Engineer: The target is TIGR02647 family protein, from Accumulibacter sp.
Target sequence: MPFTPDLVDELNTLVHFDLASTQQGIKIHKTAAPAIIAATQRLHSKGLLTQIDGGYLTSLGRDAAEHVQAALTILTSLPASSKD
Starting binder sequence: MSLEEKIKKLIEFLKKNPDLEGDVDGGDEKNGKYHLHVARLIEPGIYNRKPFASSEKKDKSPEEIIEIFKKNGVKAYIDGNSVIVDKDEIDKLR

Predicted starting complex, target first:
Amino acid sequence: MPFTPDLVDELNTLVHFDLASTQQGIKIHKTAAPAIIAATQRLHSKGLLTQIDGGYLTSLGRDAAEHVQAALTILTSLPASSKD
Amino acid sequence: MSLEEKIKKLIEFLKKNPDLEGDVDGGDEKNGKYHLHVARLIEPGIYNRKPFASSEKKDKSPEEIIEIFKKNGVKAYIDGNSVIVDKDEIDKLR
């Protein structure tokens, strides 16, 4: 319920940004998958991206992307039972 | 430095970096600047972009920017608010 398909597409879009660089952005061309184009538009309307076809992370977008990438790293590197 | 001079420098940079593409972006904001980028393809239709230079005036249309590229021997295309450099033309110049 909380992670709808649309939100998952938005999360996957956010992980394309290279957080090691504050100067790296993204451009989504018209040839990209329709779901990615739509997710990018929604992220822009939410104030997370600077342009409707990508651009740069806003301050809010960078905060979201950092949390998403941290969670993704934990989930993909730990099979079970790390409690601390 | 003029937008044309910055576009010439972008073209020279792309000649030296065959894995990169380039664009000139006016963006959604009317802040009086153009932003030139270098870009790398990461998935079909999805590019990572880095700043290359910016111009202080946003006084040209996308069509005028295409003409500047054409004067320098390079085709370019509009995608949204960006003018994208035709990499095939740069590859011919190497």

Analyst: Every structure and every outcome we discuss here is computed by a structure prediction model; no assay has measured any of it.

Engineer: The first candidate is N48Y, in the binder's third strand. What does it do to the strength of the complex?

Analyst: Nothing notable, by prediction. N48 hydrogen-bonds through its side chain to the backbone of the target's H16. Y48 keeps that bond and adds contact with the target's H16 and Q24. The larger aromatic ring finds more surface, but probably gains little because the key bond was already there. The working design keeps N48.

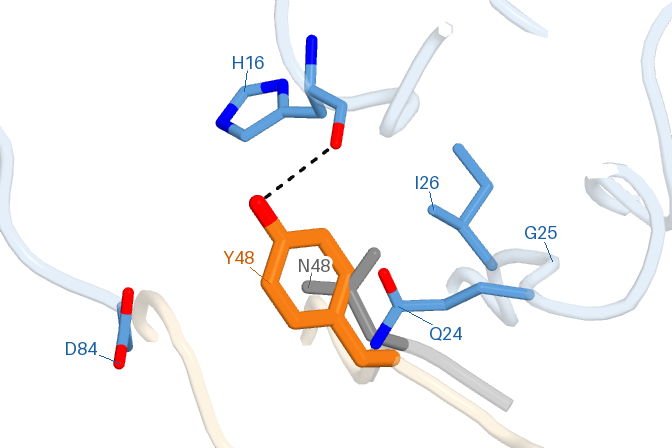
Close-up of N48Y, with the old side chain in gray, the new one in orange and target residues including H16 and Q24 in blue. These views use one predicted model apiece and draw its polar contacts as dashes; the text goes by what most predictions agree on, which may be fewer bonds.

Engineer: Next, four substitutions together: D28S in a loop, I46L in strand 3, D79N in strand 4 and S82E in strand 5. Does this set damage the interface between binder and target?

Analyst: Yes, binding likely suffers. D28 had only a marginal contact with the target's Q51, and S28 has none. L46 still sits against the target's H16 and I28, but trades I36 for I26. The largest change is at 79: D79 pairs its charge with the target's K27 and hydrogen-bonds to K30, while N79 holds no steady contact. E82 makes its own salt bridge to K27, replacing a hydrogen bond from S82. Losing the negative charge at 79 may be what costs most, though the four changes can't be separated. None is kept.

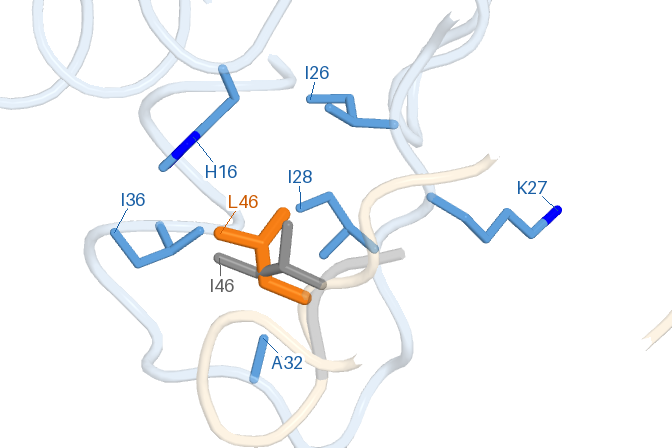
Close-up of I46L, with target residues H16, I26, I28 and I36 among those drawn.

Engineer: From the same working design, the next candidate combines P44G and N81M in loops, Y47F in strand 3 and I84V in strand 5. How does it alter the way the binder recognises the target?

Analyst: Recognition improves, according to the model. F47 keeps what Y47 had: backbone pairing with the target's K27 and side-chain contact with H29. M81 now lies against the target's Q51, and its backbone hydrogen-bonds to D53, where N81 had only grazed D53. G44 stays at the margin near A32 and A33, and V84 touches H29 more lightly than I84 did. The longer, nonpolar M81 may help, but no single change can claim the gain. All four carry forward.

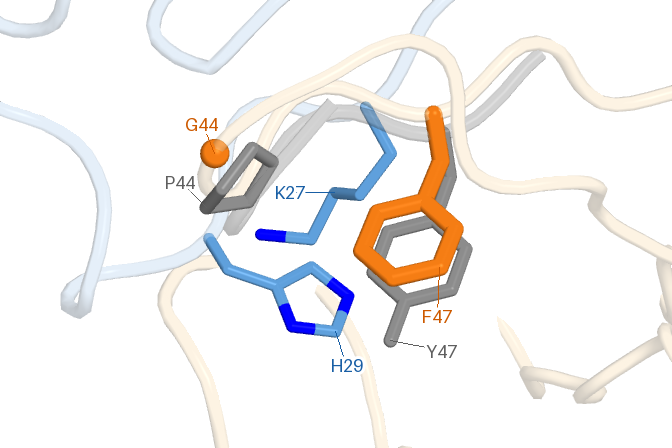
Close-up of Y47F and P44G, with the target's K27 and H29.

Engineer: On that new working design, I42H in strand 2 comes with G45S in the neighbouring loop. What happens to the strength of the complex?

Analyst: It is weakened, and by a large margin in the prediction. I42 rests against the target's H16, and G45 pairs backbone to backbone with H29. With both replaced, the model no longer places the binder with any confidence, so the new side chains have no contacts worth reading. Swapping a greasy side chain for a polar one at 42 may hurt, but S45 could be just as responsible. The working design is unchanged.

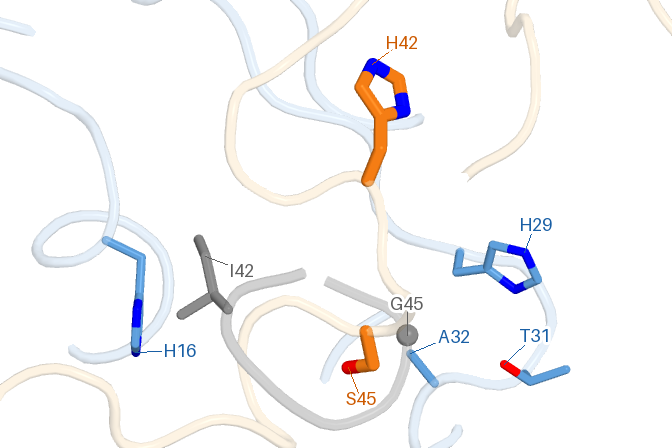
Close-up of G45S and I42H, with the target's H16, H29, T31 and A32.

Engineer: The next candidate has I42M, E43D, G45M and R49E, running from strand 2 into strand 3. Would it damage the interface?

Analyst: Yes, binding likely suffers badly. Before the change, I42 and E43 both contact the target's H16, G45 pairs with H29, and R49 pairs with G25, lies along I26 and K27, and hydrogen-bonds to Q51. Afterwards the predicted placement is unreliable at all four positions. One plausible contributor is charge, since R49E alone reverses it, but the set doesn't isolate that. All four are dropped.

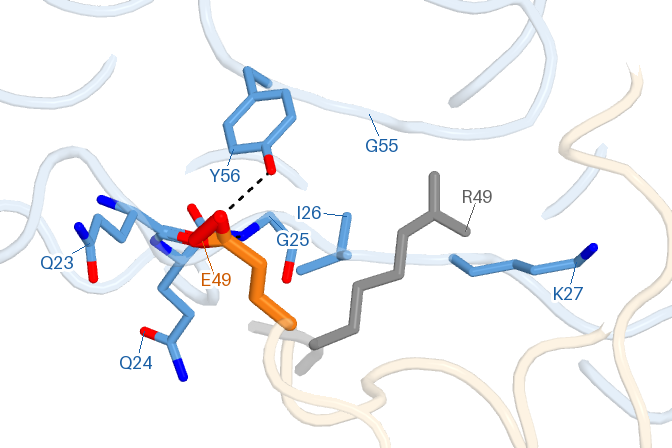
Close-up of R49E, with target residues including G25, I26, K27 and Y56.

Engineer: Now R49L by itself. Does recognition of the target change?

Analyst: It is essentially unchanged in the prediction. L49 keeps the backbone pairing with the target's G25 and still covers I26 and K27, but can't make R49's hydrogen bond to Q51. Elsewhere, the binder's E21 loses a hydrogen bond to H29. Nonpolar contact probably makes up for the lost polar ones. R49 stays.

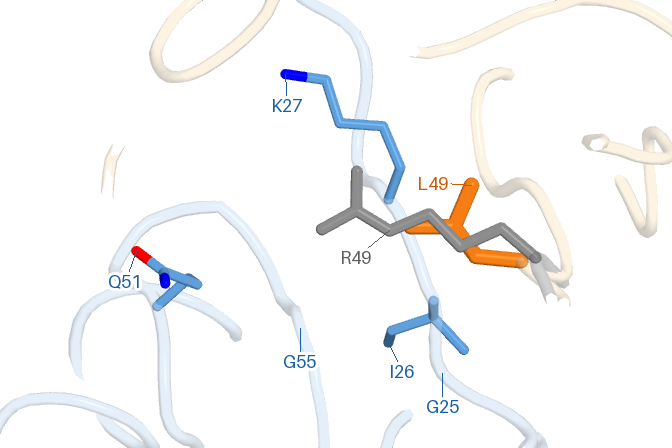
Close-up of R49L, with the target's G25, I26, K27, Q51 and G55.

Engineer: The next candidate puts F47W, N48E and P51G in strand 3 and M81K in a loop. What does it do to the strength of the complex?

Analyst: It weakens it severely, as modelled. F47 had contacted the target's H29, N48 had hydrogen-bonded to Q24, P51 had rested on Q23, and M81 had covered Q51. With the set in place, the model can't settle on a dependable arrangement. W47 is bulkier, and E48 and K81 bring new charges, any of which might disturb the fit. The blame can't be divided, and the working design stands.

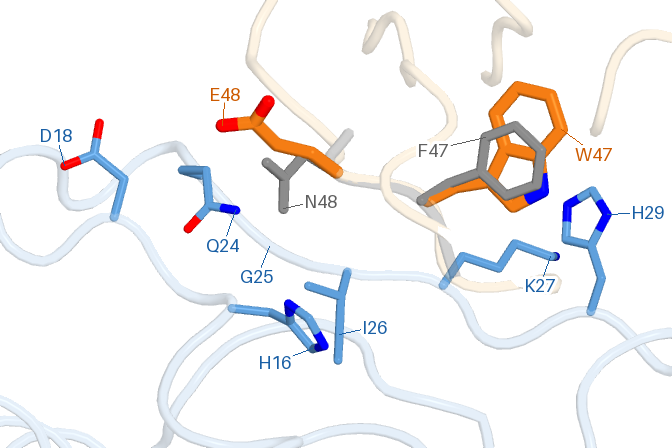
Close-up of F47W and N48E, with target residues including H16, Q24, K27 and H29.

Engineer: S82A, in strand 5, is tried alone. Does it damage the interface?

Analyst: No, binding likely holds. S82 only grazes the target's K27 in this design, and so does A82. Around it, the backbone of I78 gains a hydrogen bond to K30, while M81 loses its contact with Q51. One small side chain replaces another at the margin, which probably explains the flat result. S82 is retained.

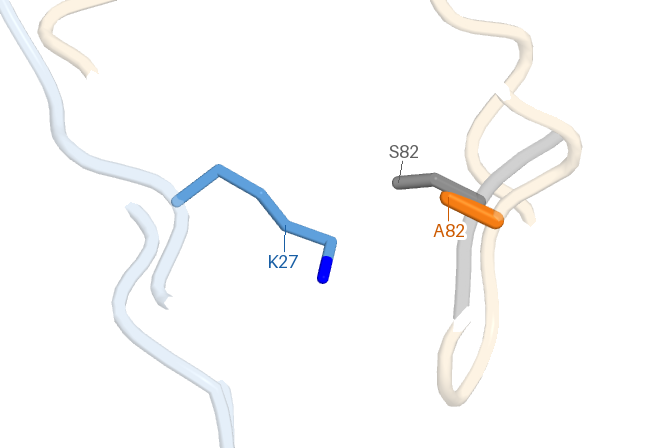
Close-up of S82A, with the target's K27.

Engineer: Next come H37Y in strand 2 and Y77R in strand 4. How do they alter recognition?

Analyst: Recognition improves in the prediction. H37 had a hydrogen bond to the target's Y56, which Y37 reduces to a light touch. Y77 had only brushed H29 and K30, whereas R77 hydrogen-bonds to H29. R49 loses its bond to Q51. The new polar contact from R77 may outweigh those losses, but the two substitutions were never separated. Both join the working design.

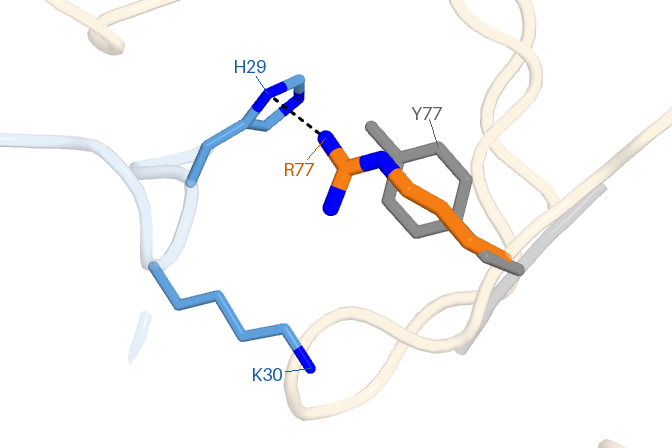
Close-up of Y77R, with the target's H29 and K30.

Engineer: Back to position 48, with N48V as the only change. What does it do to the strength of the complex?

Analyst: It is predicted to strengthen it. By this stage N48 contacts the target's Q24 but makes no hydrogen bond, and V48 keeps that contact. V84 now sits firmly against H29, though the backbone of M81 loses its bond to D53. A nonpolar side chain probably suits this spot because it leaves no polar group without a partner. V48 is carried forward.

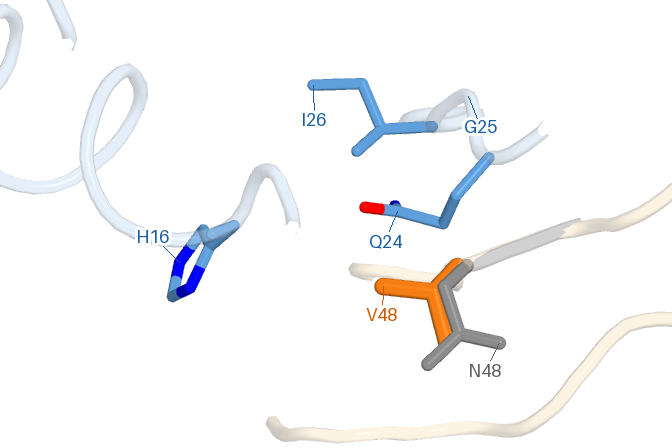
Close-up of N48V, with the target's H16, Q24, G25 and I26.

Engineer: The next candidate pairs R49F in strand 3 with V84H in strand 5. Is the interface damaged?

Analyst: Yes, binding likely suffers heavily. F49 keeps the pairing with the target's G25 and even spreads onto G55 and Y56. H84, however, loses V84's contact with H29. Further away, D25 loses its bond to Q51, and D79 loses its backbone bond to K27 and its contact with H29. The bulky ring may disturb its surroundings while making more contact itself, but V84H could equally be at fault. Neither is kept.

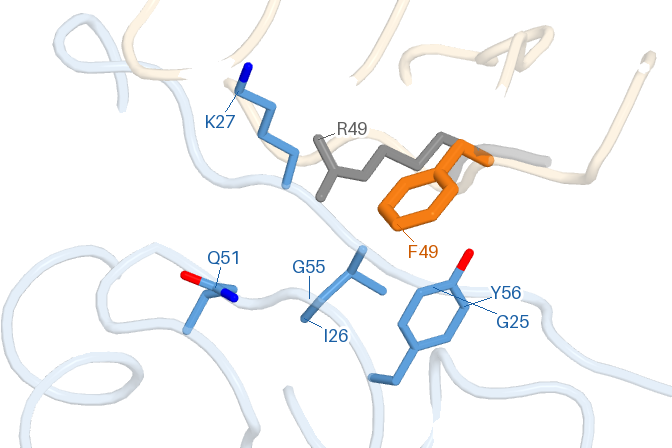
Close-up of R49F, with target residues including G25, K27, G55 and Y56.

Engineer: G27K, in a loop, is next, on its own. How does it change recognition?

Analyst: Recognition worsens, the model suggests. G27 makes no steady contact, while K27 of the binder forms a salt bridge with the target's D53 and lies against Q51. In exchange, D25 loses its hydrogen bond to Q51 and R49 loses contact with I26. The long, charged side chain may be displacing better contacts nearby. G27 remains.

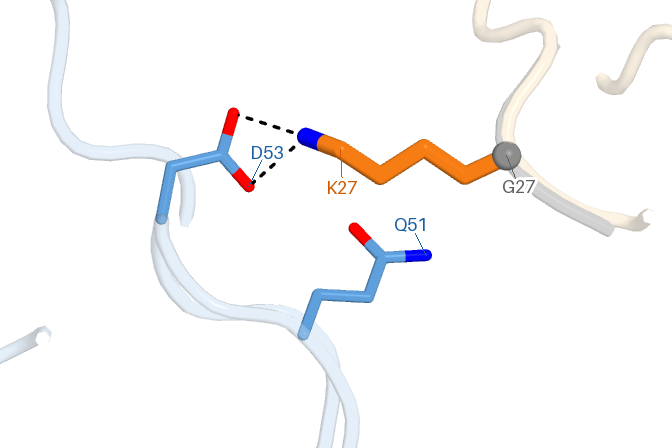
Close-up of G27K, with the target's Q51 and D53.

Engineer: Now F47A in strand 3 with D79E in strand 4. What does the pair do to the strength of the complex?

Analyst: It greatly weakens it, by prediction. A47 keeps the backbone pairing with the target's K27 but loses F47's contact with H29. E79 keeps its bonds to the backbones of K27 and K30 only in part as before: its own backbone still bonds to K27 and its side chain to K30's backbone, and it gains a bond to H29, but the salt bridge with K27 is gone. R77 also loses its bond to H29. A missing aromatic ring and a missing charge pair are both plausible causes. F47 and D79 stay.

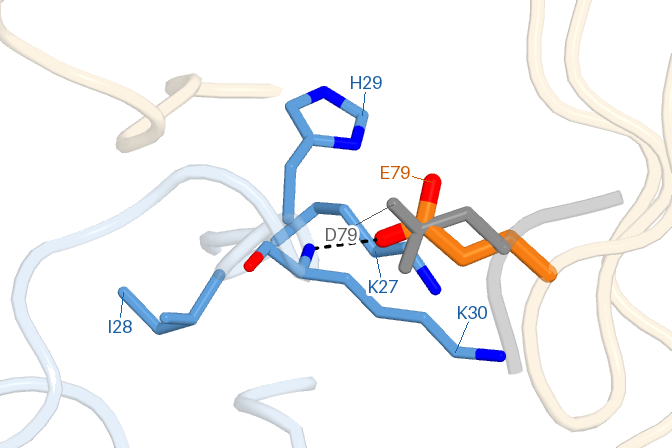
Close-up of D79E, with the target's K27, I28, H29 and K30.

Engineer: D25N, in strand 1, is tested alone. Does it damage the interface?

Analyst: No, binding likely holds. N25 makes the same hydrogen bond to the target's Q51 that D25 does, so the negative charge seems unnecessary there. Small shifts around it include a new E21 bond to H29 and the loss of V84's contact with that same residue. D25 is kept.

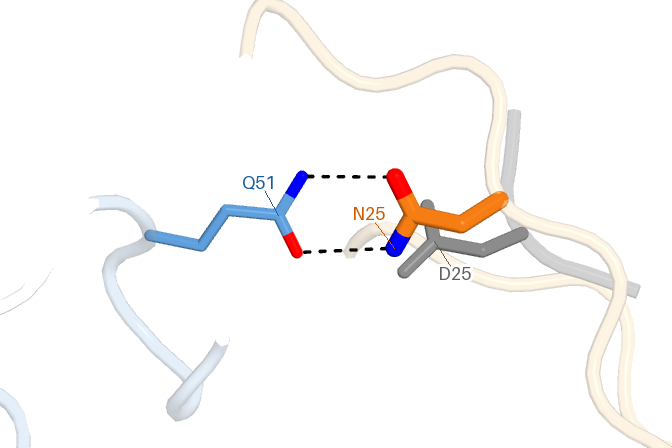
Close-up of D25N, with the target's Q51.

Engineer: Next, Y37D in strand 2 and F47Y in strand 3. How do they alter recognition?

Analyst: Recognition worsens sharply in the prediction. Yet D37 gains a hydrogen bond to the target's Y56, and Y47 keeps both the K27 pairing and the H29 contact. V84 does lose its hold on H29, but that seems too little to account for so large a drop. The contacts don't explain this one. Both changes are set aside.

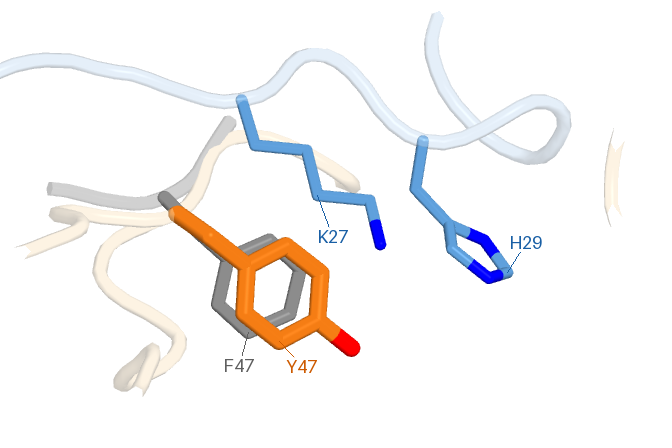
Close-up of F47Y, with the target's K27 and H29.

Engineer: D25N returns, this time with K9E in the first helix. What happens to the strength of the complex?

Analyst: Nothing notable is expected. Neither K9 nor E9 steadily touches the target, and N25 again bonds to Q51 as D25 did. R49 regains a bond to Q51 while V84 loses H29. Reversing a charge away from the interface probably matters little here. The working design stays as it is.

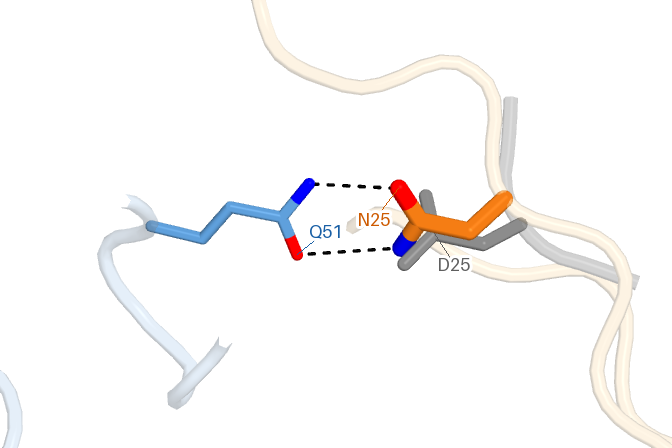
Close-up of D25N, with the target's Q51.

Engineer: Which design comes out on top?

Analyst: The one carrying H37Y, P44G, Y47F, N48V, Y77R, N81M and I84V. It is predicted to be far better than the starting design, with a confidently modelled interface.
Final binder sequence: MSLEEKIKKLIEFLKKNPDLEGDVDGGDEKNGKYHLYVARLIEGGIFVRKPFASSEKKDKSPEEIIEIFKKNGVKARIDGMSVVVDKDEIDKLR

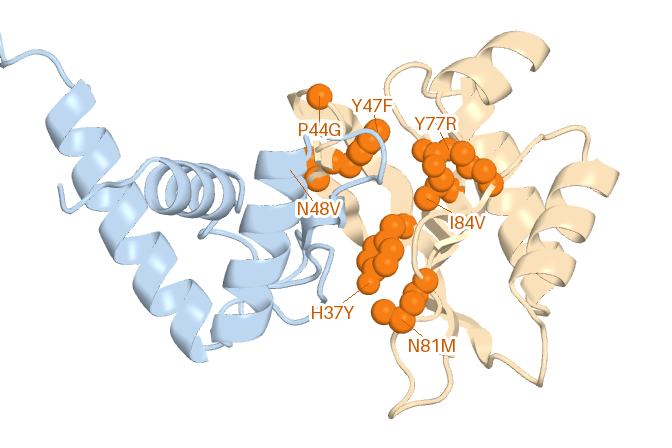
The whole final complex, with the target in pale blue, the binder in pale orange and the side chains that differ from the start as orange spheres.

Engineer: So what does this target want from a binder?

Analyst: The predictions favor a binder strand laid along the target's G25 to H29, with 47 and 49 pairing through their backbones. At 47, they favor an aromatic side chain against H29; F47 serves well, while alanine and tryptophan appear only in failing combinations. Position 49 tolerates arginine or leucine, but glutamate and phenylalanine fared badly in company. At 48, valine is the best supported choice, since it was tested alone.

Around that strand, I42 and I46 offer nonpolar contact to H16, and G45 pairs with H29. Replacements at all three came only in losing sets, so keeping them is prudent rather than proven. D79 is worth keeping for its charge pairing with K27, with the same caveat for asparagine and glutamate. R77 offers H29 a polar partner, and at 25 either aspartate or asparagine can reach Q51.

What to avoid is clearest at 27, where lysine alone is predicted to hurt despite its new salt bridge. An added contact is worth having only if the neighbouring ones survive it.